# Shaping a minibinder against a Bacillota phage envelope protein

The site on this phage envelope protein from Bacillota mixes aromatic and aliphatic side chains with acids, amides and exposed loop backbone. A binder has to cover the oily patches without stranding the polar groups between them. Here a 64-residue minibinder is altered round by round, and each variant is compared with the best design so far. All structures and binding verdicts come from computation, not from experiment.

Target sequence: MEFTLEAIQEAQKKYTGPDFPRLIREFKKLGMVTNIYDLKTGLITYENKLGEKIEVKGNIESKVNDISSKESALVALKRNQVGESDFLTFCREIAEAGIYRWVSDLDKMTCSYYDLKEQILIVEKIPTV

Starting binder: MTLSEAFDELYKLAKEKGKMTPKVLRLKRIVDFAKKAPDGNPPPELKYNENLRLTEELIKELKQ

Structure prediction before any mutation:
């Protein structure tokens, strides 16, 4: 299976949201190294080891606060992680906290959250399975 | 067993036993919200092993 949108979509049909660590494992089998969600544009970018990029339009664009707060971003993350917010609410809350994109690095197995000044406010580990 | 598979088992068992407790319902919300998120939504999945362990623990408790 090559690094194609069709292969990515097949993996997404097999493992959706609750099973994201297994989806990540499938993405790595396709040679993916980076997965980016951009809240300003609503774009999702997938990138492989060779620098090939696939971009898709994800969700609606969010209004991102110019002033960032790590504490507010952590609150938004925790609310979602414990089932108190859905994805759209999470996007609104984390954008209000000043995050404009997050980047999953599949070699390091980390997810990094960036503000508009390209500062990383939070790094979380992606669980292995 | 995936979290989705484990939760499906927990949910069926909890319904059969009349044990739709707050923990089961919270897991249901986590799973349902995650199913509707597009890929690339990392936050729910970063608690994956904790939620899987809890789900398996609750299954064991209900089978006792």
């Amino acid at each position: 299976m090559e690094f194609t949108l069709e292969a990515i979509q097949e993996a997404q049909k097999k493992y959706t949201g609750p099973d994201f660590p297994r989806l990540i494992r499938e993405f790595k089998k396709l040679g993916m190294v980076t997965n980016i969600y951009d809240l300003k544009t609503g774009l999702i970018t997938y990138e492989n080891k060779l620098g090939e990029k696939i971009e898709v339009k994800g969700n609606i664009e969010s209004k991102v606060n110019d002033i960032s707060s790590k504490e507010s971003a952590l609150v938004a993350l925790k609310r979602n992680q414990v089932g108190e917010s859905d994805f759209l609410t999470f996007c609104r809350e984390i954008a209000e906290a000043g995050i404009y994109r997050w980047v999953s690095d599949l070699d390091k197995m980390t997810c990094s959250y960036y503000d508009l000044k390209e500062q990383i406010l939070i790094v979380e580990k992606i669980p292995t399975v | 067993m995936t979290l989705s598979e484990a939760f499906d088992e927990l949910y069926k068992l909890a319904k059969e036993k009349g044990k739709m407790t707050p923990k089961v319902l919270r897991l249901k919300r986590i799973v349902d919200f995650a199913k509707k998120a597009p890929d690339g939504n990392p936050p729910p999945e970063l608690k994956y092993n904790e939620n899987l362990r809890l789900t398996e623990e609750l299954i064991k408790e209900l089978k006792q």

## Round 1

Binder A37, in a loop, rests against target F87 and becomes tyrosine (A37Y). The variant is expected to be a far weaker binder. It has no reliable docked position, which suggests that the space beside F87 is too tight for a ring.

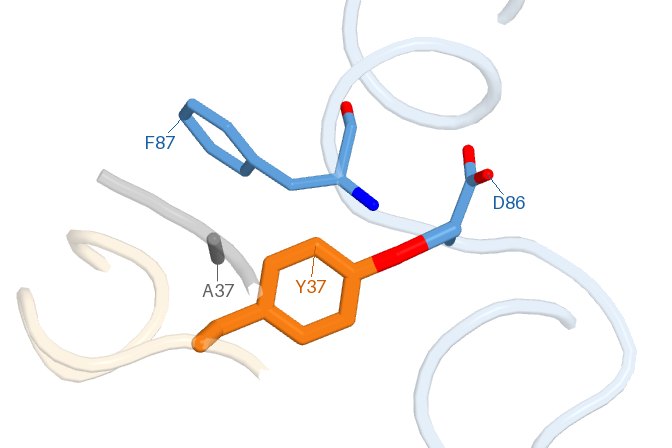
A37Y near target D86 and F87, with the old side chain in gray, the new one in orange and target residues in blue. Only one of the repeated predictions is pictured each time, with dashes for its possible hydrogen bonds; only those that persist from model to model count as bonds in the text.

## Round 2

L3E alters a first-helix residue whose backbone hydrogen-bonds to target D19, and L46I a loop residue touching target E124 and I126. The pair is far inferior by the score, and the binder cannot be placed with confidence. Glutamate might repel D19, or isoleucine's branching might strain the loop.

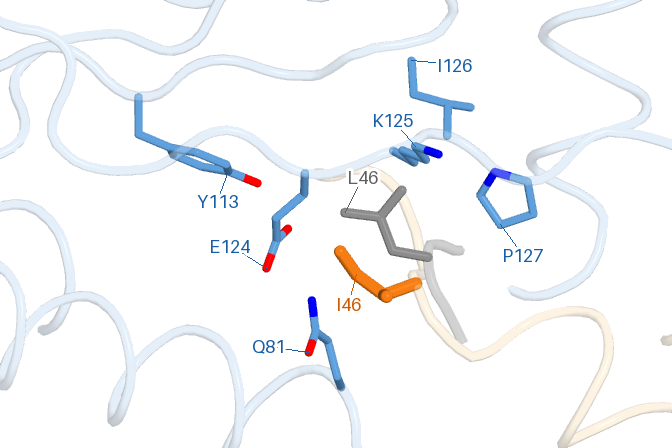
L46I with target Q81, Y113 and E124 to P127.

## Round 3

P42L replaces a loop proline that only grazes target F20 and W102. The modelled interaction gets weaker, and the binding position becomes uncertain. Proline may matter here for holding the loop's shape.

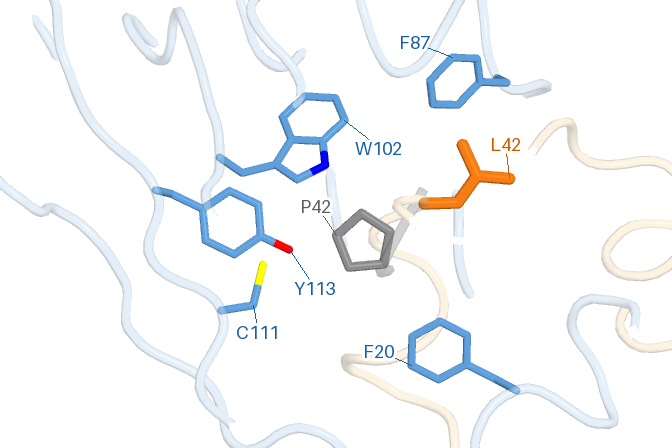
P42L with target F20, F87, W102, C111 and Y113.

## Round 4

Another loop proline, lying against target N80, is changed by P44G. This is expected to enhance affinity, and G44 is carried forward. Its backbone now hydrogen-bonds to N80. Glycine has the amide hydrogen that proline lacks and bends more freely, and either could help the bond form.

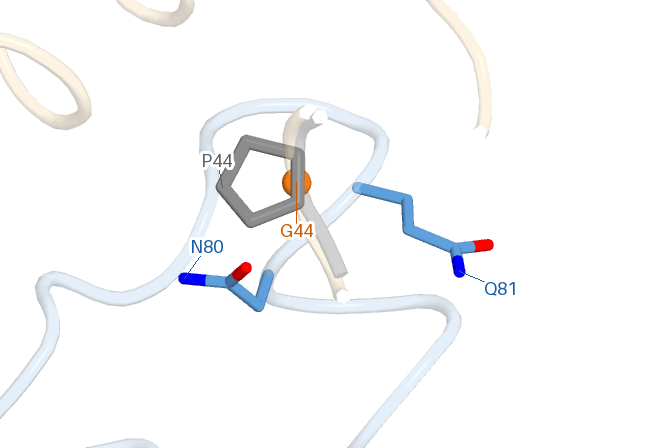
P44G beside target N80 and Q81.

## Round 5

V31L enlarges a second-helix side chain touching target P18. Predicted binding stays about level, so valine remains. Leucine also touches P18, and binder P38 picks up target Y37, but the extra carbon seems to add little.

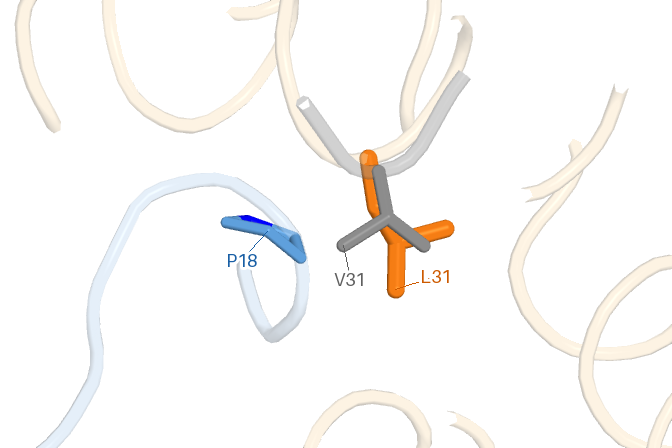
V31L beside target P18.

## Round 6

R26H and A34N both fall in the second helix, where R26 brushes target V82 and A34 sits against target G17 and P18. A far weaker binder is expected, with no dependable docking. Asparagine may crowd the loop that alanine approaches closely, though R26H could also contribute.

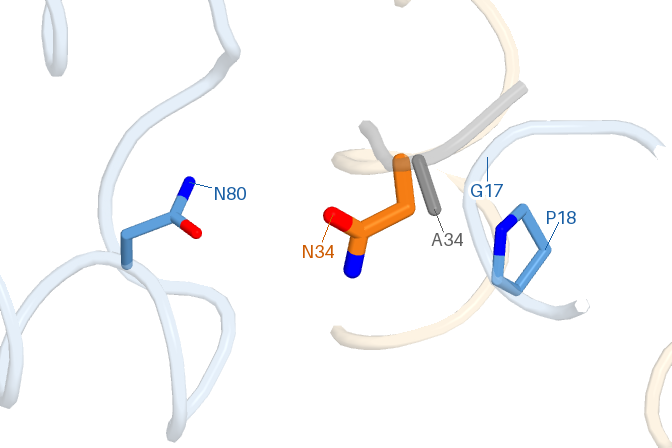
A34N with target G17, P18 and N80.

## Round 7

P43D replaces a loop proline nestled against target L77, F90 and Y113, while K47P replaces a lysine touching target Q81. The modelled interaction gets much weaker, and no clear arrangement emerges. Burying a carboxylate in that hydrophobic patch would be costly, and a new proline could distort the backbone.

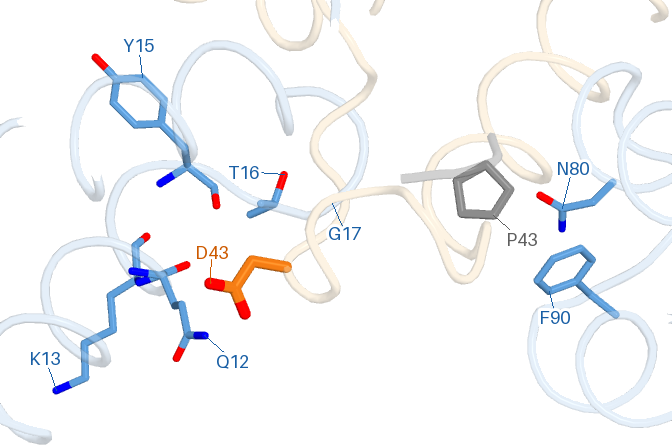
P43D, laid onto the earlier design's pose, with target Q12, K13, Y15 to G17, N80 and F90.

## Round 8

Binder T2 touches target D19 and R22, and binder P38 touches target F87. Together, T2M and P38R are expected to reduce affinity sharply. With no trustworthy pose, the cause is open, although losing proline's compact ring beside F87 is a candidate.

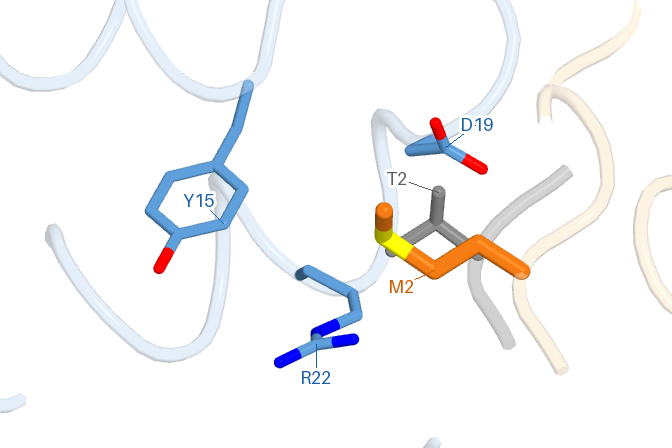
T2M with target Y15, D19 and R22.

## Round 9

S4A removes a hydroxyl that hydrogen-bonds to target D19, and E45A trims a loop glutamate lying along target G17, P18 and F20. The variant is superior by the score, and both changes are kept.

A4 retains its backbone bond to D19 and touches P18, while A45 stays against F20. Binder D39 gains a hydrogen bond to target Q12 and contact with F20, and binder P38 reaches target I44. Removing an acid from largely nonpolar surroundings plausibly helps, but neither change is tested alone.

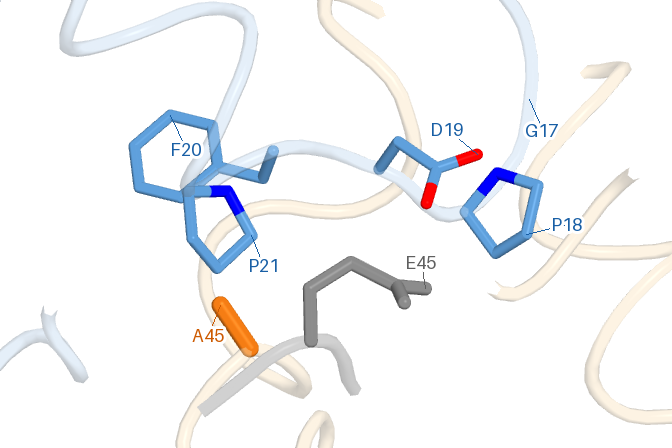
E45A along the target stretch from G17 to P21.

## Round 10

L25K alters a second-helix residue with no lasting target contact, and N49H a third-helix residue that skims target P127 and T128. Expected affinity is essentially unchanged, and neither is adopted. K25 stays off the interface, while H49 hydrogen-bonds to the T128 backbone. Contacts lost at binder A4, P38 and D39 may offset that bond.

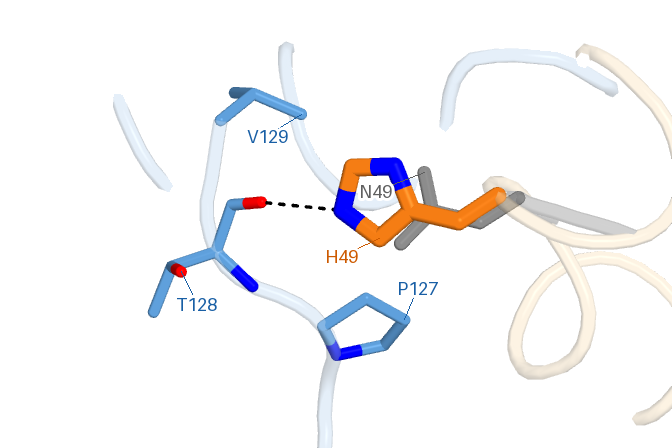
N49H near target P127, T128 and V129.

## Round 11

R29Y replaces an arginine that hydrogen-bonds to the backbone of target G83, and A45F adds a ring where alanine meets target F20. By the score, the result is far inferior.

Y29 still bonds to G83, and F45 adds target I126 and P127 plus a backbone bond to target E124. However, the binder shifts: L3 and A4 trade their backbone bonds to target D19 for bonds to P18, and A37 leaves target F87. The added bulk may win local contacts at the expense of the overall fit.

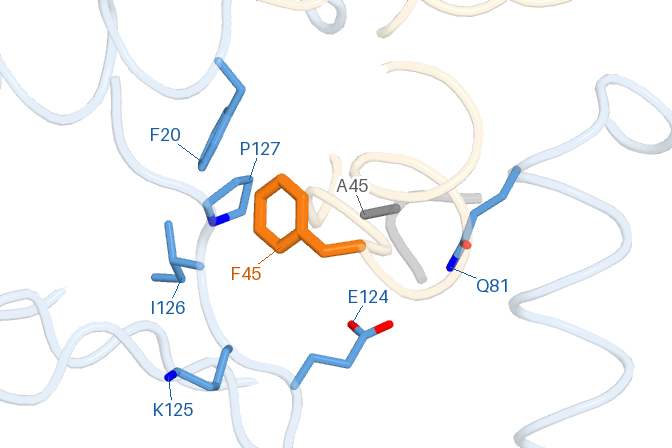
A45F, with the old binder laid onto the new pose, among target F20, Q81 and E124 to P127.

## Round 12

V31W and P38H put aromatic rings where valine touches target P18 and proline touches target Y37, I44 and F87. The pair is expected to reduce affinity greatly, and docking becomes unreliable. Position 31 accepted leucine, but tryptophan may be too large, or the loop may need P38.

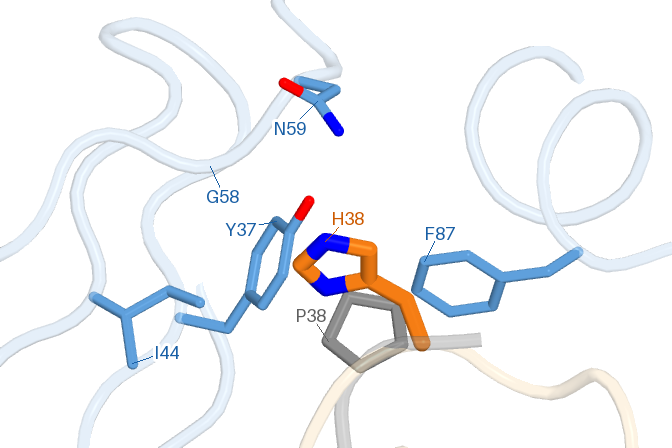
P38H with target Y37, I44, G58, N59 and F87.

## Round 13

D39G removes a loop aspartate that hydrogen-bonds to target Q12, Y37 and Y46 and lies against target F20, L23 and F27. L46A shortens a leucine touching target E124. This variant is expected to be a stronger binder and becomes the best design so far.

G39 bonds to Q12 through its backbone, and A46 still touches E124. Binder N41 gains target G17 but loses a bond to target N80. The aspartate's hydrogen bonds may not have repaid the cost of burying its charge, though L46A could account for the gain as well.

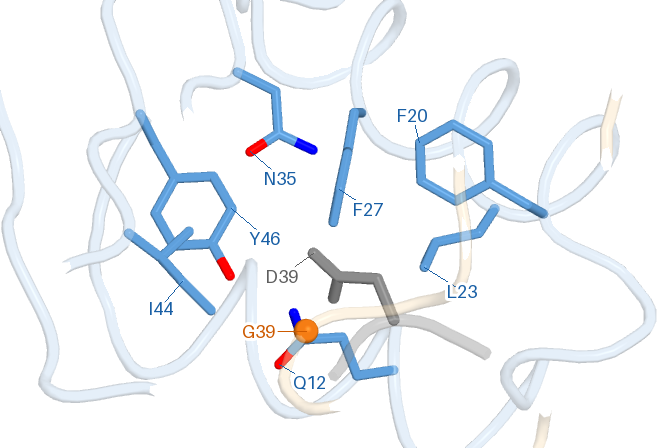
D39G with target Q12, F20, L23, F27, N35, I44 and Y46.

## Round 14

F33Y adds a hydroxyl to a ring covering target G83, S85 and D86. P43R replaces the proline that touches target L77 and F90 and bonds through its backbone to target Q81. The modelled interaction gets far weaker. Y33 keeps the same neighbours, whereas R43 gives up the proline's contacts and meets target F87 instead. As in round 7, a charge at position 43 is the natural suspect, though it is never isolated.

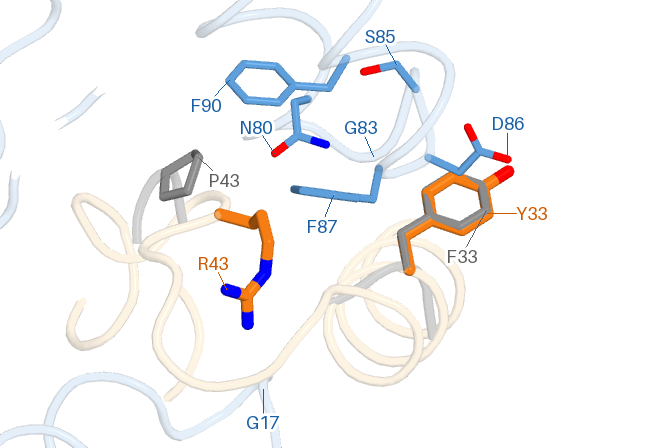
P43R and F33Y with target G17, N80, G83, S85 to F87 and F90.

## Round 15

A37F and A45K enlarge loop alanines, the former touching target F87 and the latter target F20 and P21. A much weaker binder is expected, and its placement is unresolved. The result echoes rounds 1 and 11, suggesting limited room at one or both positions.

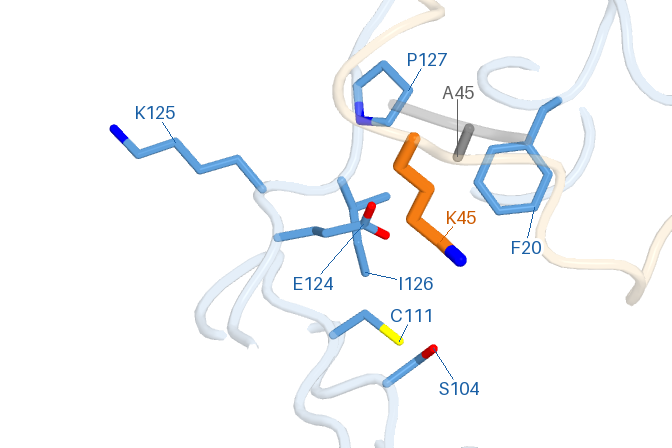
A45K with target F20, S104, C111 and E124 to P127.

## Round 16

R26W replaces the arginine brushing target V82, and R29A the one that touches and hydrogen-bonds to target G83. The variant is far inferior by the score and has no settled pose. Alanine cannot supply that side-chain bond, and tryptophan may crowd the helix face.

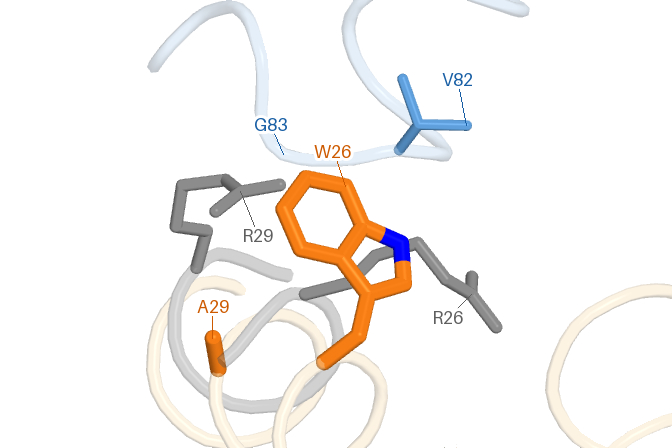
R29A and R26W near target V82 and G83.

## What this target wants

The best design overall comes from round 13 and carries S4A, D39G, P44G, E45A and L46A. It is expected to be a far stronger binder than the start, and its interface is modelled with confidence.

Final binder: MTLAEAFDELYKLAKEKGKMTPKVLRLKRIVDFAKKAPGGNPPGAAKYNENLRLTEELIKELKQ

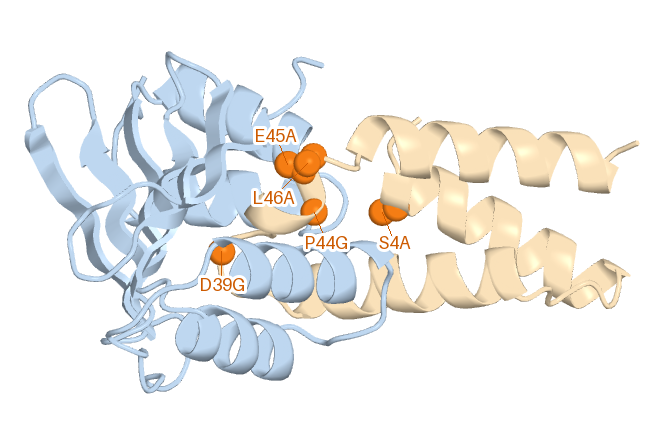
The final complex, with the target in pale blue, the binder in pale orange and side chains that differ from the start as orange spheres.

The predictions favor a compact, largely uncharged binder loop that brings its backbone close to the target. They prefer alanine at 37 against target F87, proline at 42 near target F20 and W102, and glycine at 44. With less certainty, since these changes came in pairs, they favor glycine at 39 by target Q12, alanine at 45 and 46, and proline at 38 and 43, the latter against target L77 and F90.

Around this loop, the modelled interface rests on the backbone of binder L3 and A4 bonding to target D19, and on R29 bonding to target G83, with F33 covering the same target loop. Aliphatic V31 and small A34 meet target P18. Binder Y48, never varied, touches target P18, P21 and V129 and bonds to target D19 and R22.

The predictions argue against a ring at binder position 37 and, more tentatively, against charges at 39, 43 and 45 or added bulk at 31 beyond leucine, at 34 and at 45. Every retained change makes a side chain smaller, so close fit appears to count for more here than extra contacts.